The target is a YbjN domain-containing protein from an Acidimicrobiia bacterium, and the sequence used here may be just one domain of it.

Target sequence: MDRRSAWAGLVAWTGELVDDTDSDVVNAEEYEGRWAVRVRQQVRDFTTVWFEVGDLTVGFEAYVLPNPPRGHESVYRQLMIRNHRMWRSHFSVDADGDIHLVGRVPLSEWSPDTLDAVLGAIYEGVELSFRSLVETGFRKGS

Starting minibinder, 77 residues: VLRELREYSLSVVDTKPPAERVKIFREKIAELEAAIKENGGKGAKLLYNMIDQTEAFLFLSKKLLKEEEERKRLGLN

Here is the predicted structure of the unmutated complex.
Amino acid sequence: MDRRSAWAGLVAWTGELVDDTDSDVVNAEEYEGRWAVRVRQQVRDFTTVWFEVGDLTVGFEAYVLPNPPRGHESVYRQLMIRNHRMWRSHFSVDADGDIHLVGRVPLSEWSPDTLDAVLGAIYEGVELSFRSLVETGFRKGS
Amino acid sequence: VLRELREYSLSVVDTKPPAERVKIFREKIAELEAAIKENGGKGAKLLYNMIDQTEAFLFLSKKLLKEEEERKRLGLN
Repeated sequence: MDRRSAWAGLVAWTGELVDDTDSDVVNAEEYEGRWAVRVRQQVRDFTTVWFEVGDLTVGFEAYVLPNPPRGHESVYRQLMIRNHRMWRSHFSVDADGDIHLVGRVPLSEWSPDTLDAVLGAIYEGVELSFRSLVETGFRKGS
Repeated sequence: VLRELREYSLSVVDTKPPAERVKIFREKIAELEAAIKENGGKGAKLLYNMIDQTEAFLFLSKKLLKEEEERKRLGLN
């Protein structure tokens, strides 16, 4: 599969998810060469999953949490423990200290099934972690 | 810009009661969503990151508001 076909697949498959009433995908569209997929969640209103289709991989990223003002040791320990059991995606801390879920899929593995697995991993990763990360990093006296 | 918004949001948390925090953060999210449309999608990734950042503060603010209301319902001041 080449880069152009991978992009066309991303657009078509997410479009089908937007049309599916059983899907949590509410919107998918292009911004400045990246594909944004908005996913409805329960612990928070939405997660935006950003896709970048390259020559070798489809990269993805979702913003989870701002750099917390406190509790960094506990927050980072939680991220590492969660990463131990994850394979499609993993938590990452960027240069500003903000927390994301990130990953890549080789173009040879890109398919509707791998797209669904990526979105599911991000959905579940946010659902299972967001409350605890906010409580640990942002609540005073927690 | 994200860093500056984070500092603003922490200031709101430090100075406002939970009910007012919820209002402020909801309005900020609505403002950011409108900006995505007004900018024709320009800078959308940053603006969505700003929304997601504000969601974290909104989440905690709503939780604290519910706790405050429960204490009042039980007569615990």

The site spans target strands bearing Y31, R34, W50, E61 and Y63, loops that include D45 and P66 to P69, and a helical patch around F130, R131, V134 and F138. The binder lays its third helix across this surface, with further contacts from the other two. All structures and binding outcomes here are predictions, with no experimental measurements behind them. Each design is built from and compared with the incumbent, the best design so far.

The first design carries A44L in the binder's third helix. Per the model, it probably impairs recognition of the target severely. Leucine touches target Y31 as alanine did, but binder I36 and Y48 lose that ring, while binder L2 picks up target Y63. The extra bulk may shift how the binder sits.

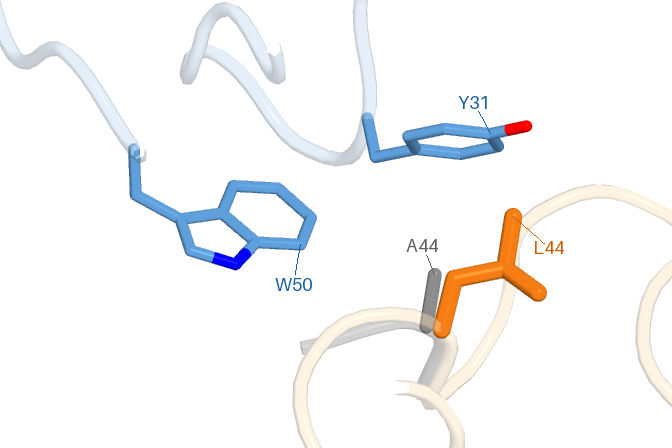
A44L beside target Y31 and W50, with the old side chain gray, the new one orange and target residues blue. Throughout, dashed lines are the polar contacts of just the one model drawn; the text counts only contacts that most of the models share.

Applied together, D14M, K42F, N49F and F59L are predicted to be highly detrimental. Binder position 14 loses its salt bridge to target K140, and position 42 still only grazes E32. F49 reaches beyond Y63 to W50, E61 and H100, whereas L59 keeps F130 but releases V43, R131 and V134. No single mutation can be blamed.

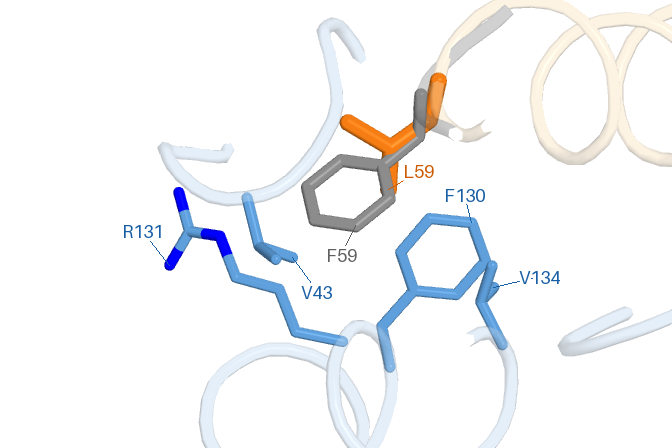
F59L with target V43, F130, R131 and V134.

In silico, I36L in the second helix should leave affinity about the same. Isoleucine rests against target Y31 and leucine makes no lasting contact, so this contact appears dispensable. The incumbent stays.

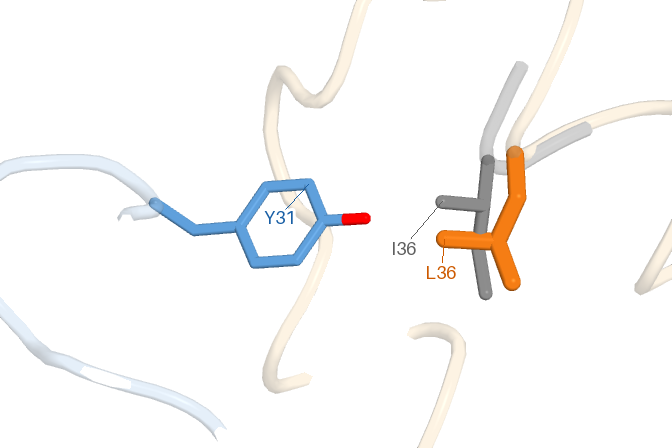
I36L with target Y31.

With K45I in the third helix, predicted binding deteriorates sharply. Lysine lies along target R34 and W50 and forms a salt bridge with E61. Isoleucine keeps the first two contacts but has no charge to offer E61, the likely source of the loss.

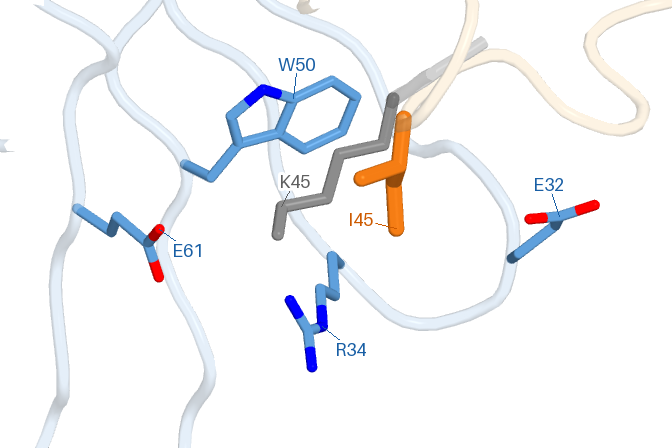
K45I among target E32, R34, W50 and E61.

For Y48H, one turn along, the prediction is poorer binding. Tyrosine spans target Y31, R38 and W50, while histidine reaches only W50. The smaller, more polar ring probably covers this surface less well.

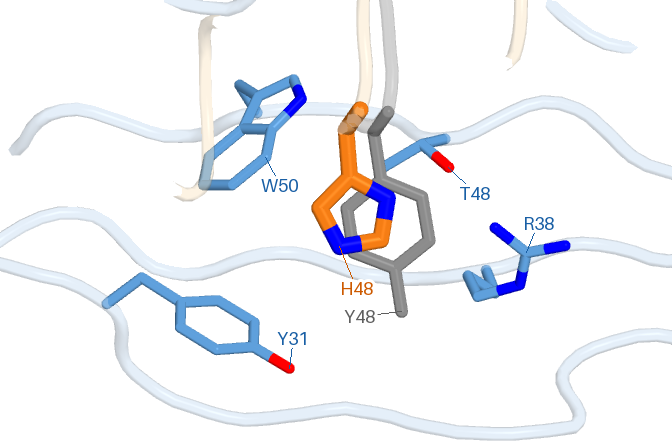
Y48H with target Y31, R38, T48 and W50.

The binder with K45V is a weaker predicted hit than the incumbent. Valine retains target W50 but loses both R34 and the salt bridge to E61. The contacts do not explain why it suffers less than isoleucine.

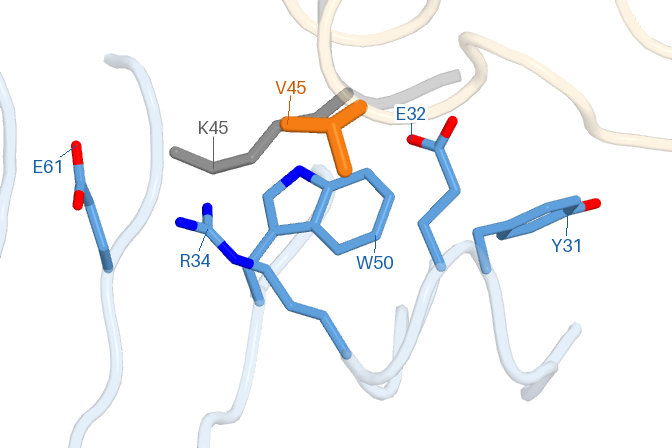
K45V among target Y31, E32, R34, W50 and E61.

Per the model, R6V in the first helix probably impairs recognition. Arginine lies against target N67 and hydrogen-bonds to its backbone. Valine, whose side chain cannot donate such a bond, touches P66 instead, and binder A56 loses that proline. This loop seems to suit a long hydrogen-bond donor.

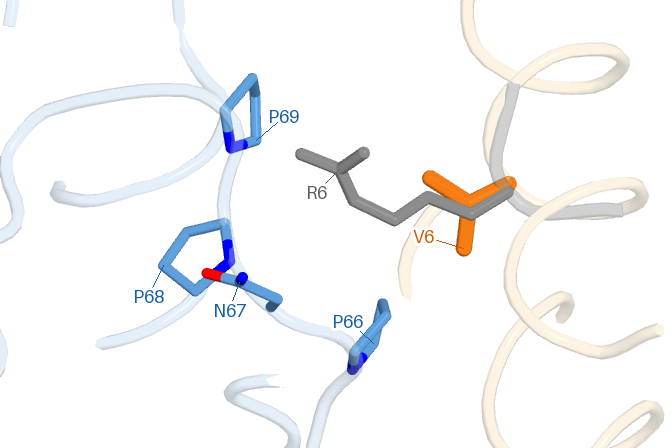
R6V beside the target loop of P66, N67, P68 and P69.

E67I, far along the third helix, is predicted to be detrimental to binding. Glutamate pairs with target R139, whereas isoleucine finds no stable partner. The charge pair apparently matters even at the edge of the site.

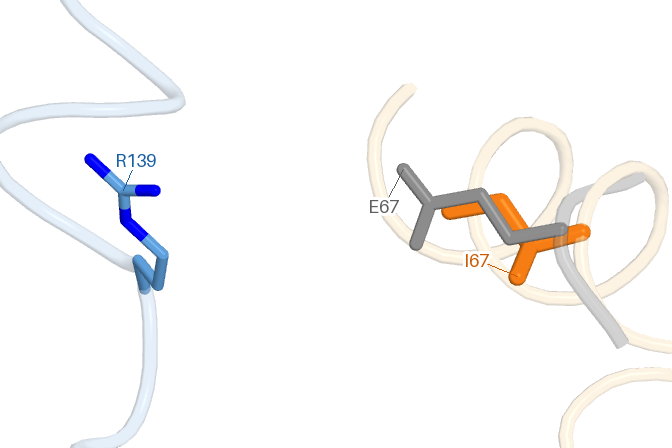
E67I with target R139.

In silico, K45A should lower affinity considerably. Alanine still touches target W50 but gives up R34 and E61. Neither small nor branched nonpolar residues have replaced lysine's combination of reach and positive charge.

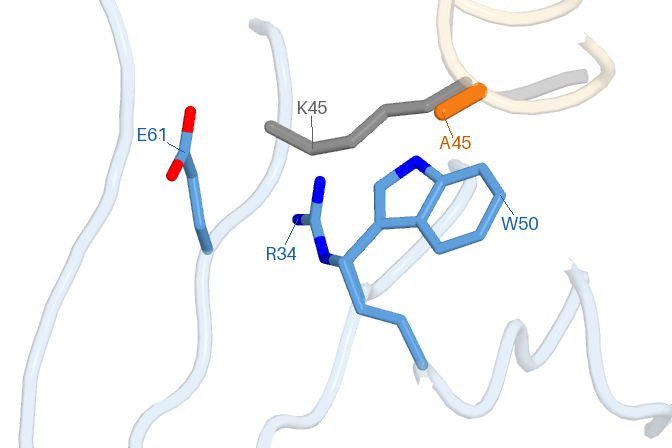
K45A with target R34, W50 and E61.

After R3N in the first helix, modelled binding remains comparable. The salt bridge to target D96 disappears and asparagine adds no steady contact, which suggests that salt bridges differ widely in their worth. The incumbent is retained.

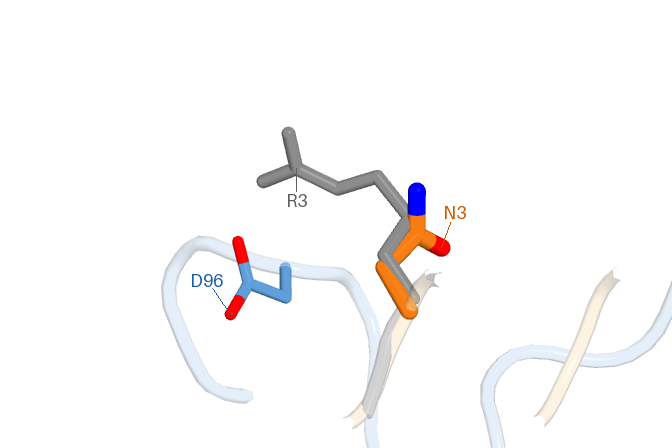
R3N with target D96.

For R3I, E33V, K45V and E55D together, the forecast is much poorer binding. In the incumbent, R3 pairs with target D96, E33 brushes R38, K45 pairs with E61 and E55 sits near the like-charged D45. The mutant cannot be placed reliably on the target, so its contacts are unknown. K45V is unfavorable alone and plausibly contributes.

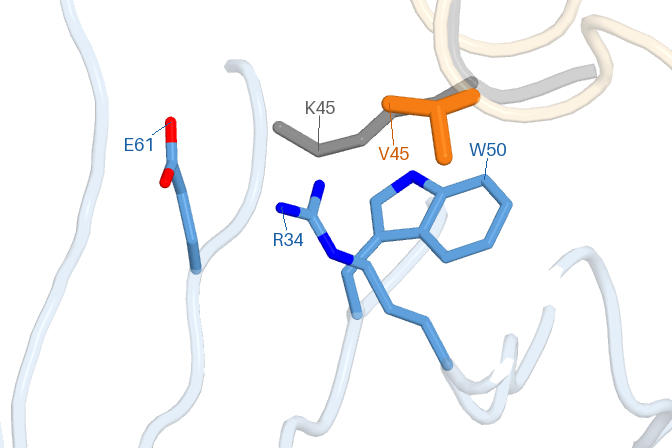
K45V with target R34, W50 and E61.

The binder with K45D is a far weaker predicted hit. Aspartate keeps target W50 and forms a salt bridge with R34, but the one to E61 is gone. Every replacement tried here loses E61, and pairing with R34 does not appear to compensate.

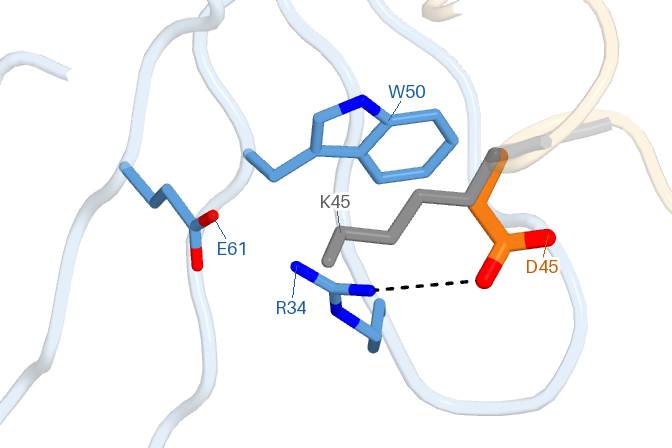
K45D with target R34, W50 and E61.

Per the model, combining R3N, A44E, E55K and L64F probably impairs recognition severely. The original residues pair with target D96, touch Y31, lie near D45 and graze R139, respectively. No dependable binding arrangement emerges for the mutant. R3N is tolerated alone, so suspicion falls on the other three or on the combination.

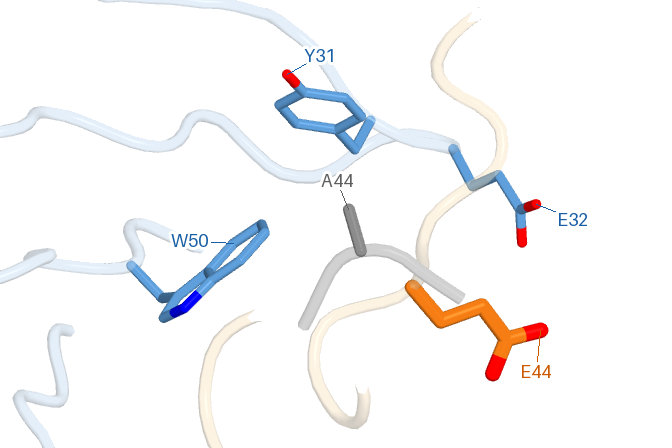
A44E with target Y31, E32 and W50.

K42L, in the loop before the binder's third helix, is predicted to be neutral for binding. Both side chains make only glancing contact with target E32, so little is at stake. The starting design remains the incumbent.

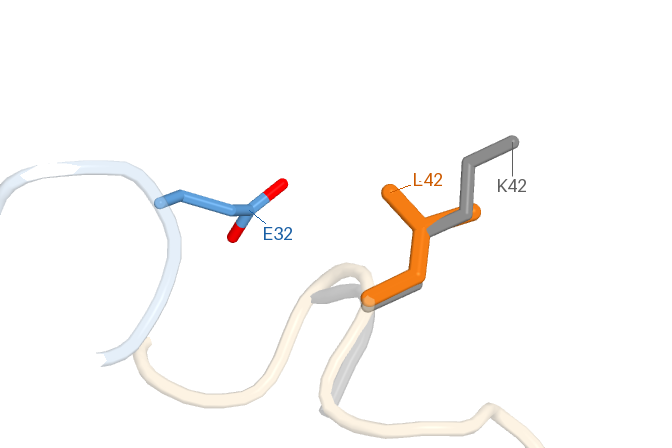
K42L with target E32.

In silico, E55Q in the third helix should raise affinity. Glutamate places a negative charge close to target D45. Glutamine is similar in size but neutral, and it lies against R44 and hydrogen-bonds to the backbone of D45 and F46. Binder E33 also gains a salt bridge to target R38, and binder Y48 reaches T48. Trading repulsion for hydrogen bonds probably explains the gain, and this design becomes the incumbent.

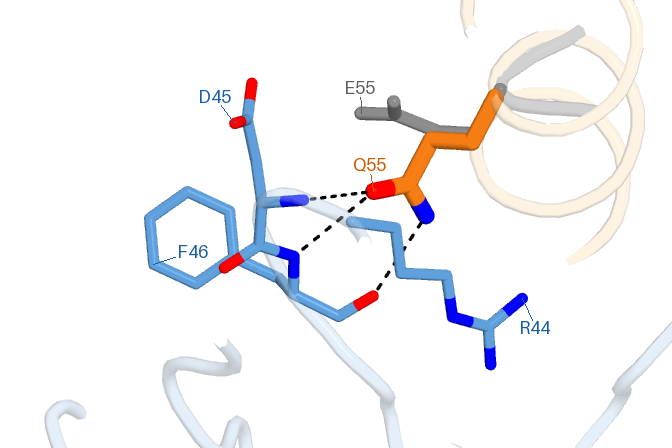
E55Q with target R44, D45 and F46.

With N49H, D52G, Q53M and F59L added to the third helix, computed binding remains comparable. H49 keeps target Y63 and adds a hydrogen bond to E61, while G52 largely withdraws from Y63. M53 preserves contact with Y63 and P66, and this time L59 holds F130, R131 and V134.

Elsewhere, binder Y48 and I51 gain target F46, but Y48 loses R38, Q55 loses its bond to D45, F57 leaves P66, and K45 nears the like-charged R34. Gains and losses may cancel. These four mutations are dropped, and the E55Q design stays.

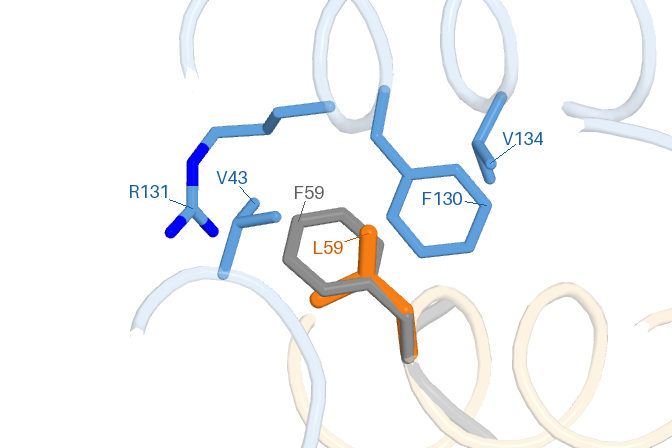
F59L with target V43, F130, R131 and V134.

For L47F, N49H, L60F and K63E, all in the third helix, the prediction is improved binding. Position 47 has no lasting target contact before or after. H49 again adds a hydrogen bond to target E61 while keeping Y63, and the larger F60 covers V134 as well as F138 and R139. Lysine at 63 pairs with target E135 but sits near the positive R131 and R139. Glutamate gives up E135, escapes that repulsion and pairs with R131.

Binder R6 also gains a hydrogen bond to the backbone of target P68, although K45 comes close to R34. Better charge matching and fuller nonpolar contact are plausible causes, but no mutation is isolated. All four are carried forward.

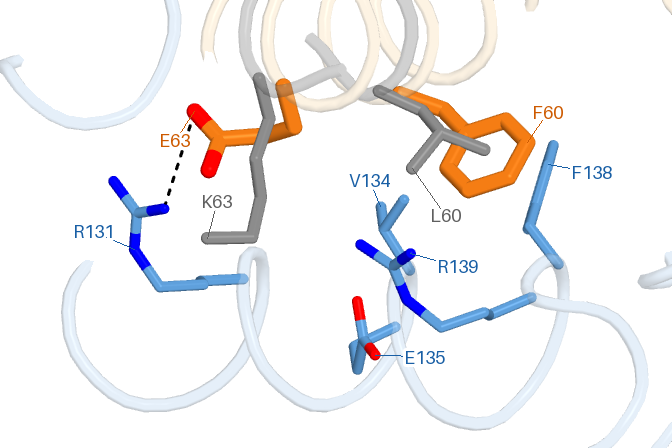
L60F and K63E with target R131, V134, E135, F138 and R139.

This design is the best overall, with a confidently modelled interface and stronger predicted binding than the start. It carries L47F, N49H, E55Q, L60F and K63E.

Final sequence: VLRELREYSLSVVDTKPPAERVKIFREKIAELEAAIKENGGKGAKLFYHMIDQTQAFLFFSKELLKEEEERKRLGLN

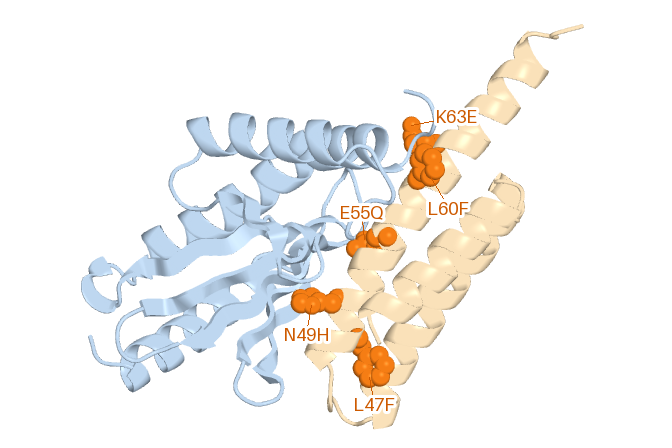
The final complex, with the target pale blue, the binder pale orange and side chains that differ from the start shown as orange spheres.

The predictions favor a binder whose third helix carries most of the interface. Against the target's strands, they favor a small residue at binder position 44 beside Y31, lysine at 45 to cross W50 and pair with E61, and a broad aromatic ring such as tyrosine at 48. Position 55 suits a neutral hydrogen-bonding amide near target D45. Binder R6, bonded to the backbone of target N67, and binder E67, paired with R139, are also worth keeping.

With support only from combined mutations, the predictions favor histidine at 49, large nonpolar residues at 59 and 60 over the F130, V134 and F138 patch, and glutamate at 63 facing R131. Binder positions 3, 36 and 42 tolerate the single mutations tried. The things to avoid are bulk at 44, a nonpolar or acidic residue at 45, a smaller ring at 48, negative charge beside target D45, and nonpolar replacements at 6 or 67.